The target was an ABM domain-containing protein. Its binding site was a largely helical surface, bordered by loop and strand residues, that mixed hydrophobic side chains with acidic residues and lysines. The binder was an antibody Fv.

Target sequence: MAVKAYLEITMQIPAENRKAAAKVYSDYRKPFLETIPGAESKALLVRDEDVQVLHGFDSIEHAEDYLKSEMFTKHVFPCLKPTWTADPEVRIFSVVG

Starting design: VH: EVQLVQSGAEVKKPGSSVKVSCKASGGTFNPYVVSWVRQAPGQGLEWMGGIYVLLNLKNYAQKFQGRVTITADESTSTAYMELSSLRSEDTAVYYCARTDYIDPDDEITSWGQGTLVTVSS VL: NFMLTQPHSVSESPGKTVTISCTRSSGDIGSRPVYWYQQRPGSAPTTVIYRHDKRPSGVPDRFSGSIDSSSNSASLTISGLKTEDEADYYCQSMESFLSHPVFGGGTKLTVL

Predicted complex (target, then binder):
């Protein structure tokens, strides 16, 4: 099983909210990898400027399905929303090569 | 099932703007996309743009880029489409279509009743 | 970026079966969901088929959808044709659920 697509969700999260955001990531990492169709990897990436969750999928379609899923729409997104100061940047990429 | 009610017909002059509303009722708590589709007299369906409301993710057909603005207000369950710099060829019935995603493999699409916009001098 | 091509019109007698085609110009027809909408004169479209072959609640089972990879097309089939089936029919597919629905040009069904 190889990663064929990446979903990037990049968020403007001020320092005082980063612990809360990291907890949401930690709480849902294992359930994501175990139950979300096509889920291959999940990483939390941090810069001074922003925070990104990088999701690896076996297809673009599975990445899109995650954005429509109960886990994302009813659990992950509502828990992350209070931590950011602007709408997240959401991008899906195909892996080439 | 979600029902969509659109704002009433409008008569507009060239160069003006129109804003059409699309209010949902009887809805579910599913994630959804609202698309705006128009139909000129005697013509087929033409997609203008849409919004995935949860994430405020918008996309516009290239033909309308720069003239169309799509927004949503979750508190009133209402989506809006505004078309600026109107021309006579913008005379059409404007529909909203809402797709509710039940799960990754299942969805339901509902259509509003349509809003006639007539652009005449 | 692809187009969906439908015949301009089809006609058939009550009680018979009609098939309306929807051919995709590039990319695999099966790679994305295909939808079919019915539009009666003066009315808004309504969904008769979603995700290739599924019927919404309330749509008669004489409406069916299918995919054919060899011709790169989708089909709407209406059996037991009734006069109230006289309408325009549109297929739709998309590049992504976030953007770019693509509509076919529509097919006028006449029931003679």
């Amino acid at each position: 099983m190889a990663v064929k697509a990446y979903l990037e969700i990049t968020m403007q999260i001020p320092a005082e909210n980063r612990k809360a955001a990291a907890k949401v990531y930690s709480d849902y990492r294992k359930p994501f990898l175990e139950t979300i169709p096509g889920a291959e990897s999940k990483a939390l990436l941090v810069r001074d400027e922003d925070v990104q969750v990088l999701h690896g999928f076996d297809s673009i379609e599975h990445a899109e399905d995650y954005l429509k899923s109960e886990m994302f729409t009813k659990h992950v997104f509502p828990c992350l929303k209070p931590t950011w100061t602007a709408d997240p940047e959401v991008r899906i990429f195909s892996v080439v090569g | 099932e979600v029902q969509l009610v659109q704002s009433g017909a409008e008569v507009k002059k060239p160069g003006s703007s129109v804003k059409v509303s699309c209010k949902a009722s009887g809805g579910t708590f599913n994630p959804y996309v609202v698309s705006w589709v128009r139909q000129a007299p005697g013509q087929g369906l033409e997609w203008m743009g849409g919004i995935y409301v949860l994430l405020n993710l918008k996309n516009y057909a290239q033909k309308f880029q720069g003239r169309v603005t799509i927004t949503a207000d979750e508190s009133t369950s209402t989506a809006y489409m505004e078309l600026s710099s109107l021309r006579s060829e913008d005379t059409a019935v404007y529909y909203c279509a809402r797709t509710d995603y039940i799960d990754p493999d299942d969805e339901i699409t509902s259509w509003g009743q349509g809003t006639l916009v007539t652009v005449s001098s | 970026n692809f187009m969906l091509t439908q015949p301009h019109s089809v006609s058939e007698s009550p009680g018979k079966t009609v098939t309306i085609s929807c051919t995709r110009s590039s990319g695999d027809i099966g790679s994305r969901p295909v939808y079919w909408y019915q539009q009666r004169p003066g009315s808004a479209p309504t969904t008769v088929i979603y995700r290739h072959d599924k019927r919404p609640s309330g749509v008669p089972d004489r409406f069916s959808g299918s995919i054919d990879s060899s011709s790169n097309s989708a089909s709407l089939t209406i059996s037991g044709l009734k006069t109230e089936d006289e309408a325009d029919y549109y297929c739709q597919s998309m590049e992504s659920f976030l953007s770019h629905p693509v509509f076919g040009g529509g097919t006028k069904l006449t029931v003679l």

Numbering is sequential along each chain. Binder residues carry the prefix VH or VL, and unprefixed residues belong to the target. All structures and binding effects were computed, and only experiments could confirm them.

In the starting model, VH L54, VH L55 and VH L57 together covered F72, T73, F77 and V90. VH P31, VH Y101 and VL F97 surrounded K68, while VL R32 and VL R51 formed salt bridges with E64 and E61, respectively. Each trial was built on and compared with the best design so far, called the reference.

## Trial 1: VH 31 and 101

VH P31Y/Y101W ranked far lower than the starting design. Both original residues had rested against K68, with the proline also touching T73, and the variant could not be placed reliably on the target. Larger rings may have crowded this region, but their effects were not separated.

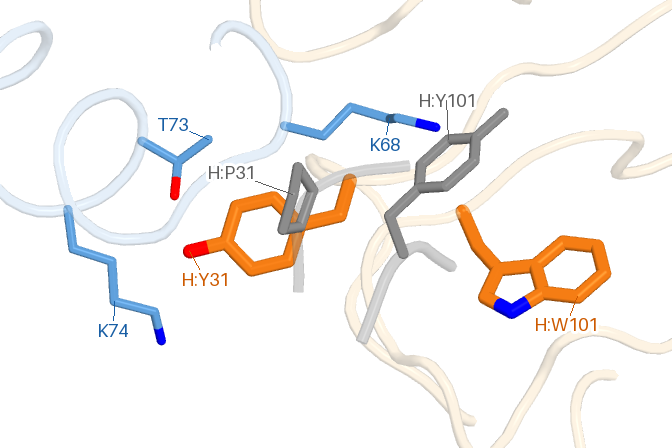
VH P31Y/Y101W near K68, T73 and K74, with old side chains gray, new ones orange and target residues blue. The close-ups each come from a single predicted structure, whose polar contacts are dashed; the discussion ignores those that don't recur across predictions.

## Trial 2: VL 33

VL P33D was predicted to destabilize the complex severely. This CDR-L1 proline had no persistent target contact, yet the variant had no dependable binding geometry. The proline may have shaped its loop, or the added charge may have been poorly accommodated.

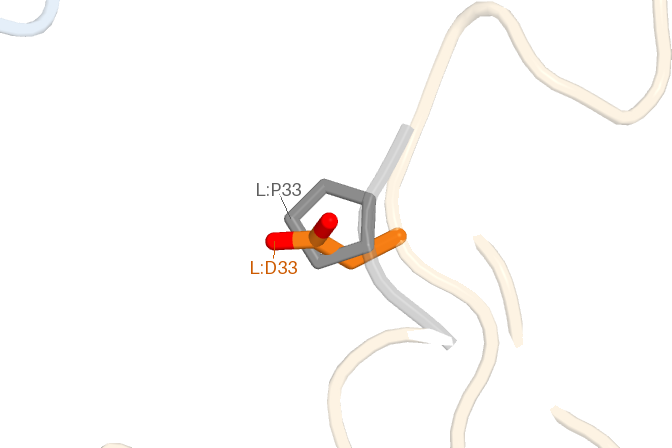
VL P33D, with no target residue near enough to draw.

## Trial 3: VH 31

With VH P31A, the modelled interaction became much weaker. Proline had packed against K68 and T73, whereas alanine left the binding mode uncertain. The ring probably supplied both a fitted surface and a restraint on the CDR-H1 backbone.

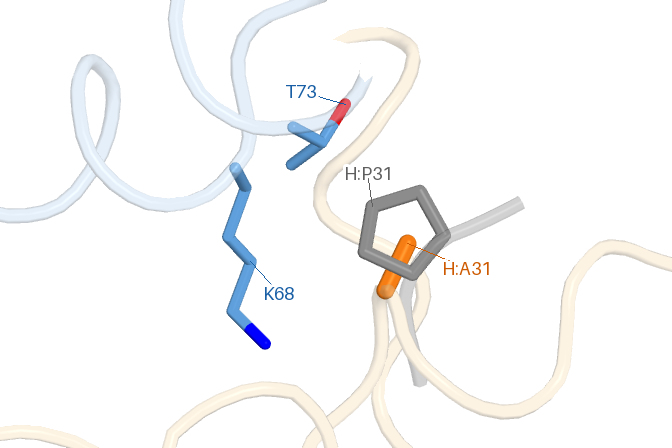
VH P31A beside target K68 and T73.

## Trial 4: VL 101

VL P101A ranked higher and became the reference. Neither residue made a lasting target contact from this CDR-L3 position, so contacts did not explain the gain. Removing the ring may have let the loop settle more favorably.

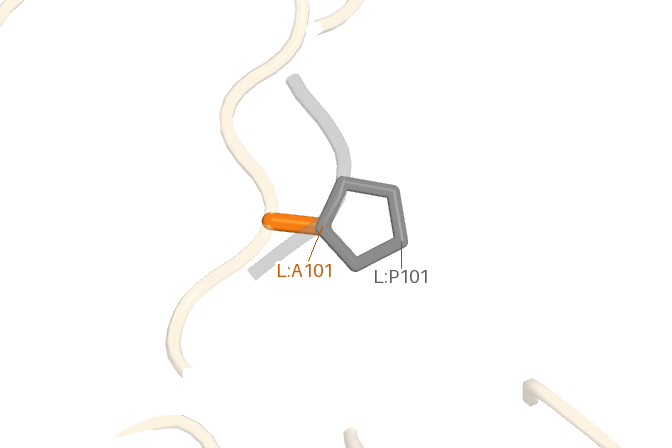
VL P101A, with no target residue within drawing range.

## Trial 5: VH 29 and 105

VH F29D/D105L was predicted to stabilize the complex and was carried forward. In CDR-H1, phenylalanine had only grazed K74, whereas aspartate engaged it through a backbone hydrogen bond. In CDR-H3, leucine replaced an aspartate with no regular partner and lightly touched D65. Its neighbor VH P104 extended its packing to K68 and S69.

Placing an acid near a lysine and removing one near an aspartate both made electrostatic sense, although neither mutation was tested alone.

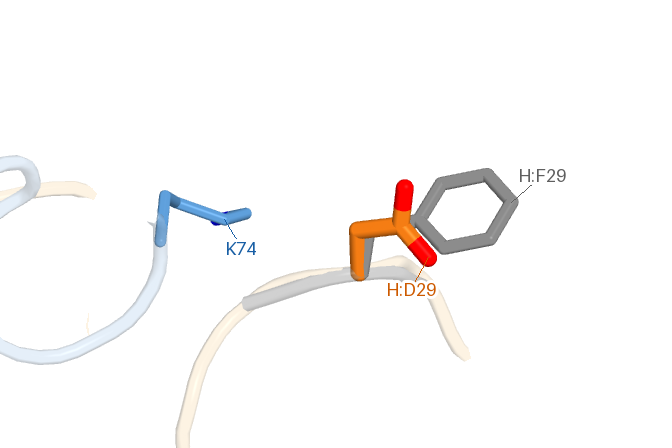
VH F29D beside target K74.

## Trial 6: VL 32

The VL R32F variant was predicted to bind more weakly. The arginine's salt bridge to E64 disappeared, phenylalanine found no lasting contact, and VL S96 also lost its hydrogen bond to E64. A nonpolar ring appeared ill suited to this acidic part of the helix.

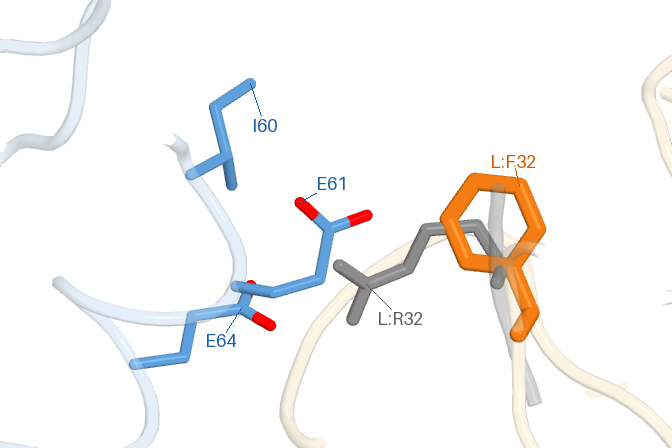
VL R32F with target I60, E61 and E64.

## Trial 7: VL 98

VL L98I left the ranking essentially unchanged and was not kept. A faint contact with L67 vanished, while VH N56 gained packing on D87 and VL R32 a salt bridge to E61. The exact shape of this peripheral hydrophobic residue seemed to matter little.

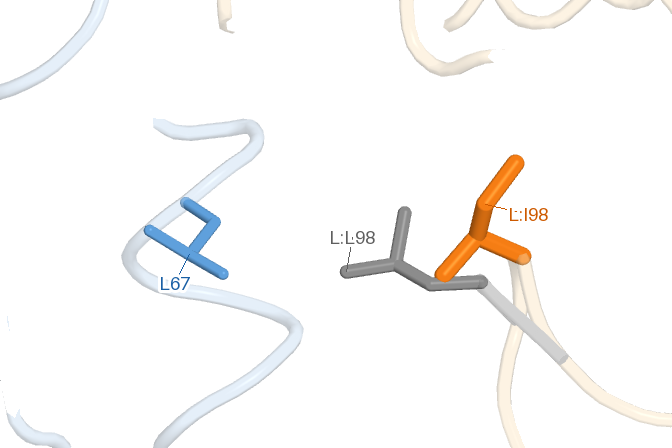
VL L98I near target L67.

## Trial 8: VL 51

VL R51E greatly weakened the modelled interaction. The CDR-L2 arginine had paired with E61 while lying close to the similarly charged K68. Glutamate engaged neither, and VH P104 lost its packing on K68 and S69, although some packing was gained elsewhere. Any relief of repulsion from K68 was apparently outweighed, perhaps by the lost salt bridge and a new negative charge near E61.

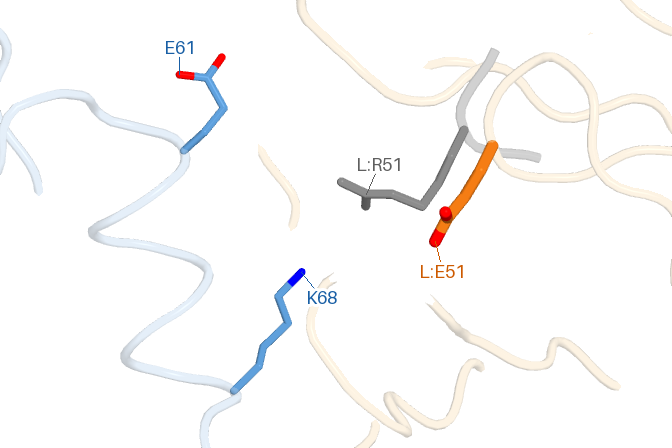
VL R51E with target E61 and K68.

## Trial 9: VH 52 and VL 98

VH Y52E/VL L98R ranked far below the reference. The CDR-H2 tyrosine had packed on L67 and hydrogen-bonded to its backbone, and the leucine had brushed the same residue. No trustworthy arrangement emerged for the variant. Charged groups may have been costly around this hydrophobic residue, but either mutation could have been responsible.

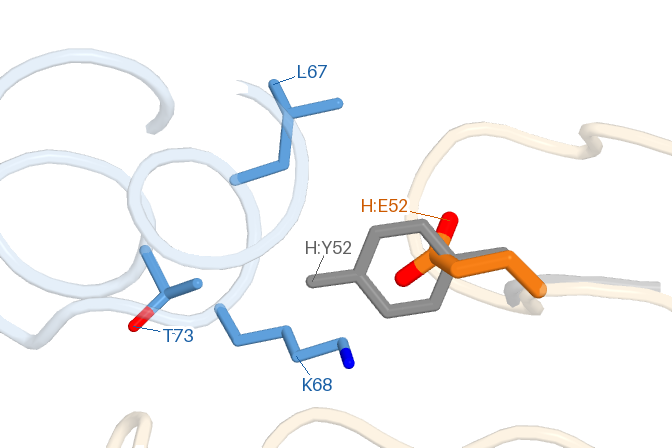
VH Y52E near target L67, K68 and T73.

## Trial 10: VH 104 and VL 96

VH P104Y/VL S96G was predicted to destabilize the complex. Proline had fitted against D65, K68 and S69; tyrosine kept only D65 of these and reached out to P37. Glycine, lacking the serine hydroxyl, reduced a hydrogen bond with E64 to a glancing contact. Either loss could have contributed.

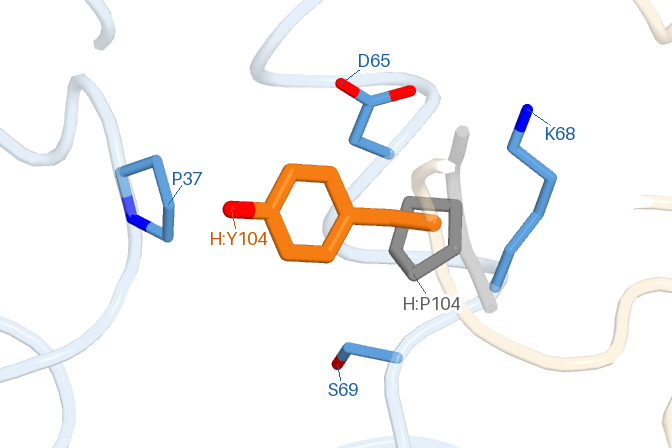
VH P104Y with target P37, D65, K68 and S69.

## Trial 11: VH 103 and 109

The VH D103T/T109V variant was predicted to bind more tightly and became the reference. Neither CDR-H3 position held a steady target contact before or after. VH L54 did recover its packing on F72, which had lapsed since the starting model. An indirect effect through loop shape or reduced negative charge was plausible, with the credit belonging to the pair.

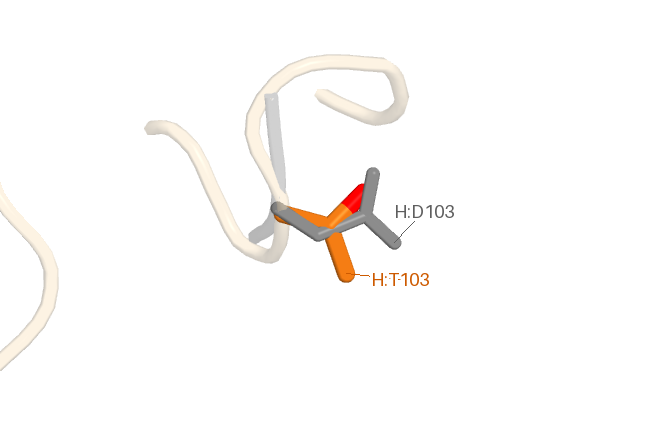
VH D103T, with no target residue close enough to show.

## Trial 12: VH 101

VH Y101V ranked lower than the new reference. Valine still packed on K68, but VH L57 lost contact with V90. The broad tyrosine ring may have supported the lysine side chain, and so the seating of the Fv, better than a small branched group could.

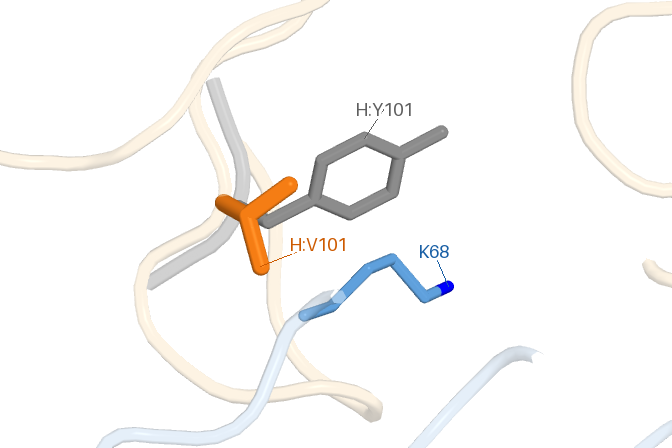
VH Y101V beside target K68.

## Trial 13: VH 52 and VL 51

The modelled interaction became far weaker with VH Y52M/VL R51N. Methionine could not supply the tyrosine's hydrogen bond to the L67 backbone and only skimmed that residue. The arginine, by now near K68 without its E61 salt bridge, gave way to an asparagine with no stable contact. VH L54 also left F72, while VH N56 gained packing on D87. The missing hydrogen bond was a plausible cause, though it was not isolated.

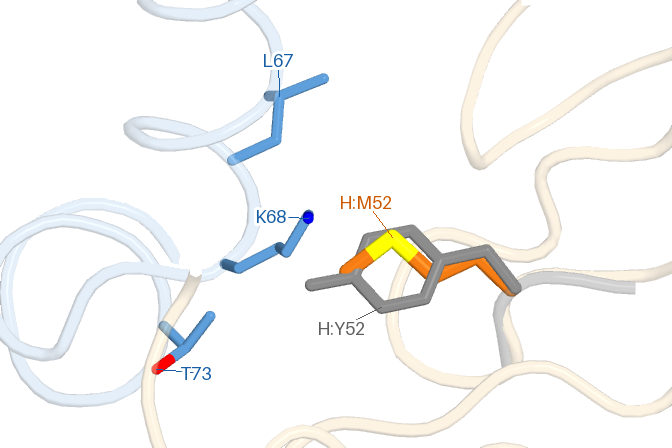
VH Y52M near target L67, K68 and T73.

## Trial 14: VH 29 and 52

Weaker binding was predicted for VH D29G/Y52W. Glycine preserved the backbone hydrogen bond to K74 but lost the aspartate's packing there. Tryptophan leaned on K68 instead of bonding to the L67 backbone, and VH L54 lost F72. Aromatic bulk may not have made up for the tyrosine hydroxyl, although the glycine could also have mattered.

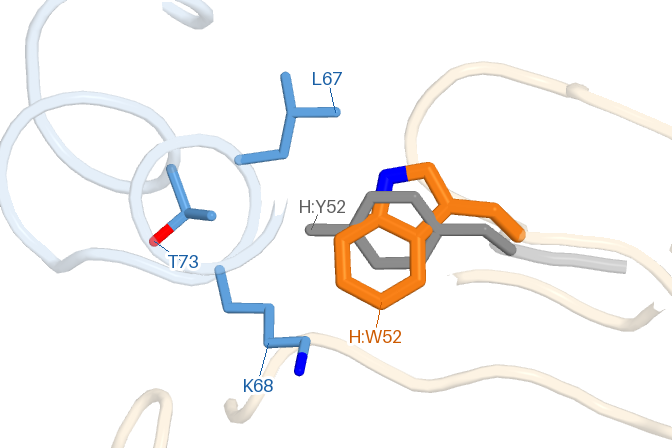
VH Y52W with target L67, K68 and T73.

## Trial 15: VH 101

VH Y101L was predicted to destabilize the complex greatly. Leucine remained against K68, while VH L54 lost its contact with F72. Together with the valine result, this suggested a preference for an aromatic face beside the lysine. The contacts did not clearly explain why leucine cost more.

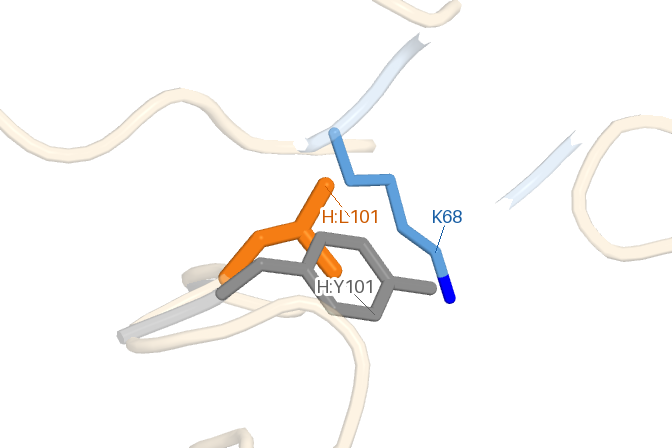
VH Y101L beside target K68.

## Trial 16: VL 32

VL R32Y ranked lower. The salt bridge to E64 was exchanged for marginal contacts with I60 and E64. As with phenylalanine, a neutral ring seemed unable to replace the positive charge, even with a hydroxyl added.

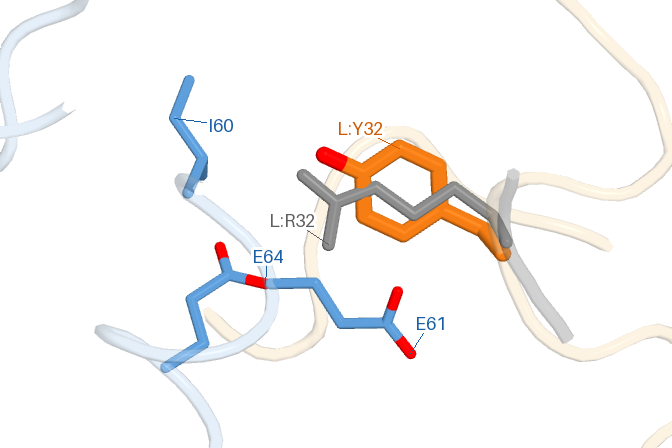
VL R32Y near target I60, E61 and E64.

## Trial 17: VH 56 and VL 32

VH N56V/VL R32K ranked about level with the reference, which was retained. Valine packed on D87 in place of the asparagine's hydrogen bond, and lysine formed a salt bridge with E61 where arginine had used E64. Both exchanges appeared tolerable, although opposing effects could have cancelled.

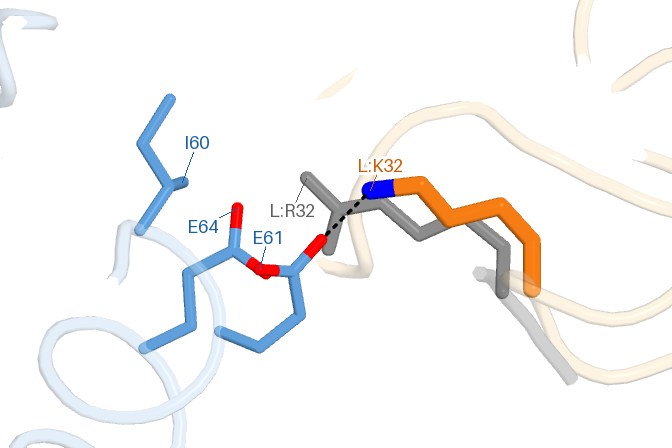
VL R32K with target I60, E61 and E64.

## The final design and its interface

The best design was the reference from trial 11. It carried VH F29D/D103T/D105L/T109V and VL P101A, and ranked far higher than the start.

Final design: VH: EVQLVQSGAEVKKPGSSVKVSCKASGGTDNPYVVSWVRQAPGQGLEWMGGIYVLLNLKNYAQKFQGRVTITADESTSTAYMELSSLRSEDTAVYYCARTDYITPLDEIVSWGQGTLVTVSS VL: NFMLTQPHSVSESPGKTVTISCTRSSGDIGSRPVYWYQQRPGSAPTTVIYRHDKRPSGVPDRFSGSIDSSSNSASLTISGLKTEDEADYYCQSMESFLSHAVFGGGTKLTVL

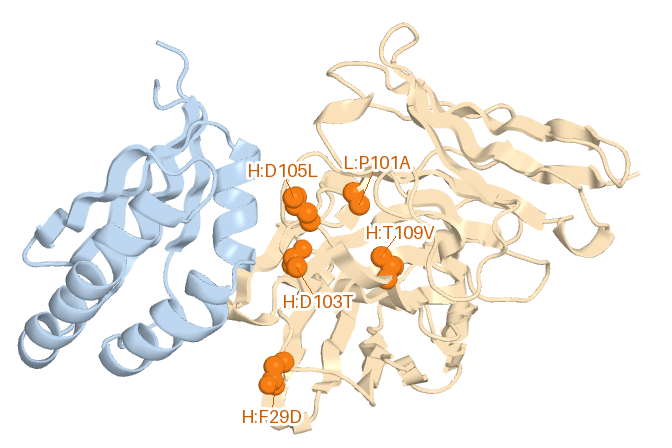
The final complex, with the target pale blue, the binder pale orange and side chains that differ from the start as orange spheres.

The final interface was modelled with confidence, and the predictions favored rings around L67 and K68. These were proline at VH 31, an aromatic residue at VH 101 and, on the evidence of paired mutations only, proline at VH 104 and a tyrosine at VH 52 bonded to the L67 backbone. VL F97 packed on E64 and K68, and the leucines at VH 54, 55 and 57 covered the hydrophobic patch of F72, F77 and V90, although none of these was varied.

Near E61 and E64, the predictions favored a positive side chain at VL 32 and arginine over glutamate at VL 51. The gains came from around the existing core, in designs that placed aspartate at VH 29 beside K74, removed acids from CDR-H3 or put alanine at VL 101. The changes to avoid were aromatic residues at VL 32, aliphatic residues at VH 101, acids at VL 33 or VL 51, and replacement of VH P31 or, probably, VH Y52.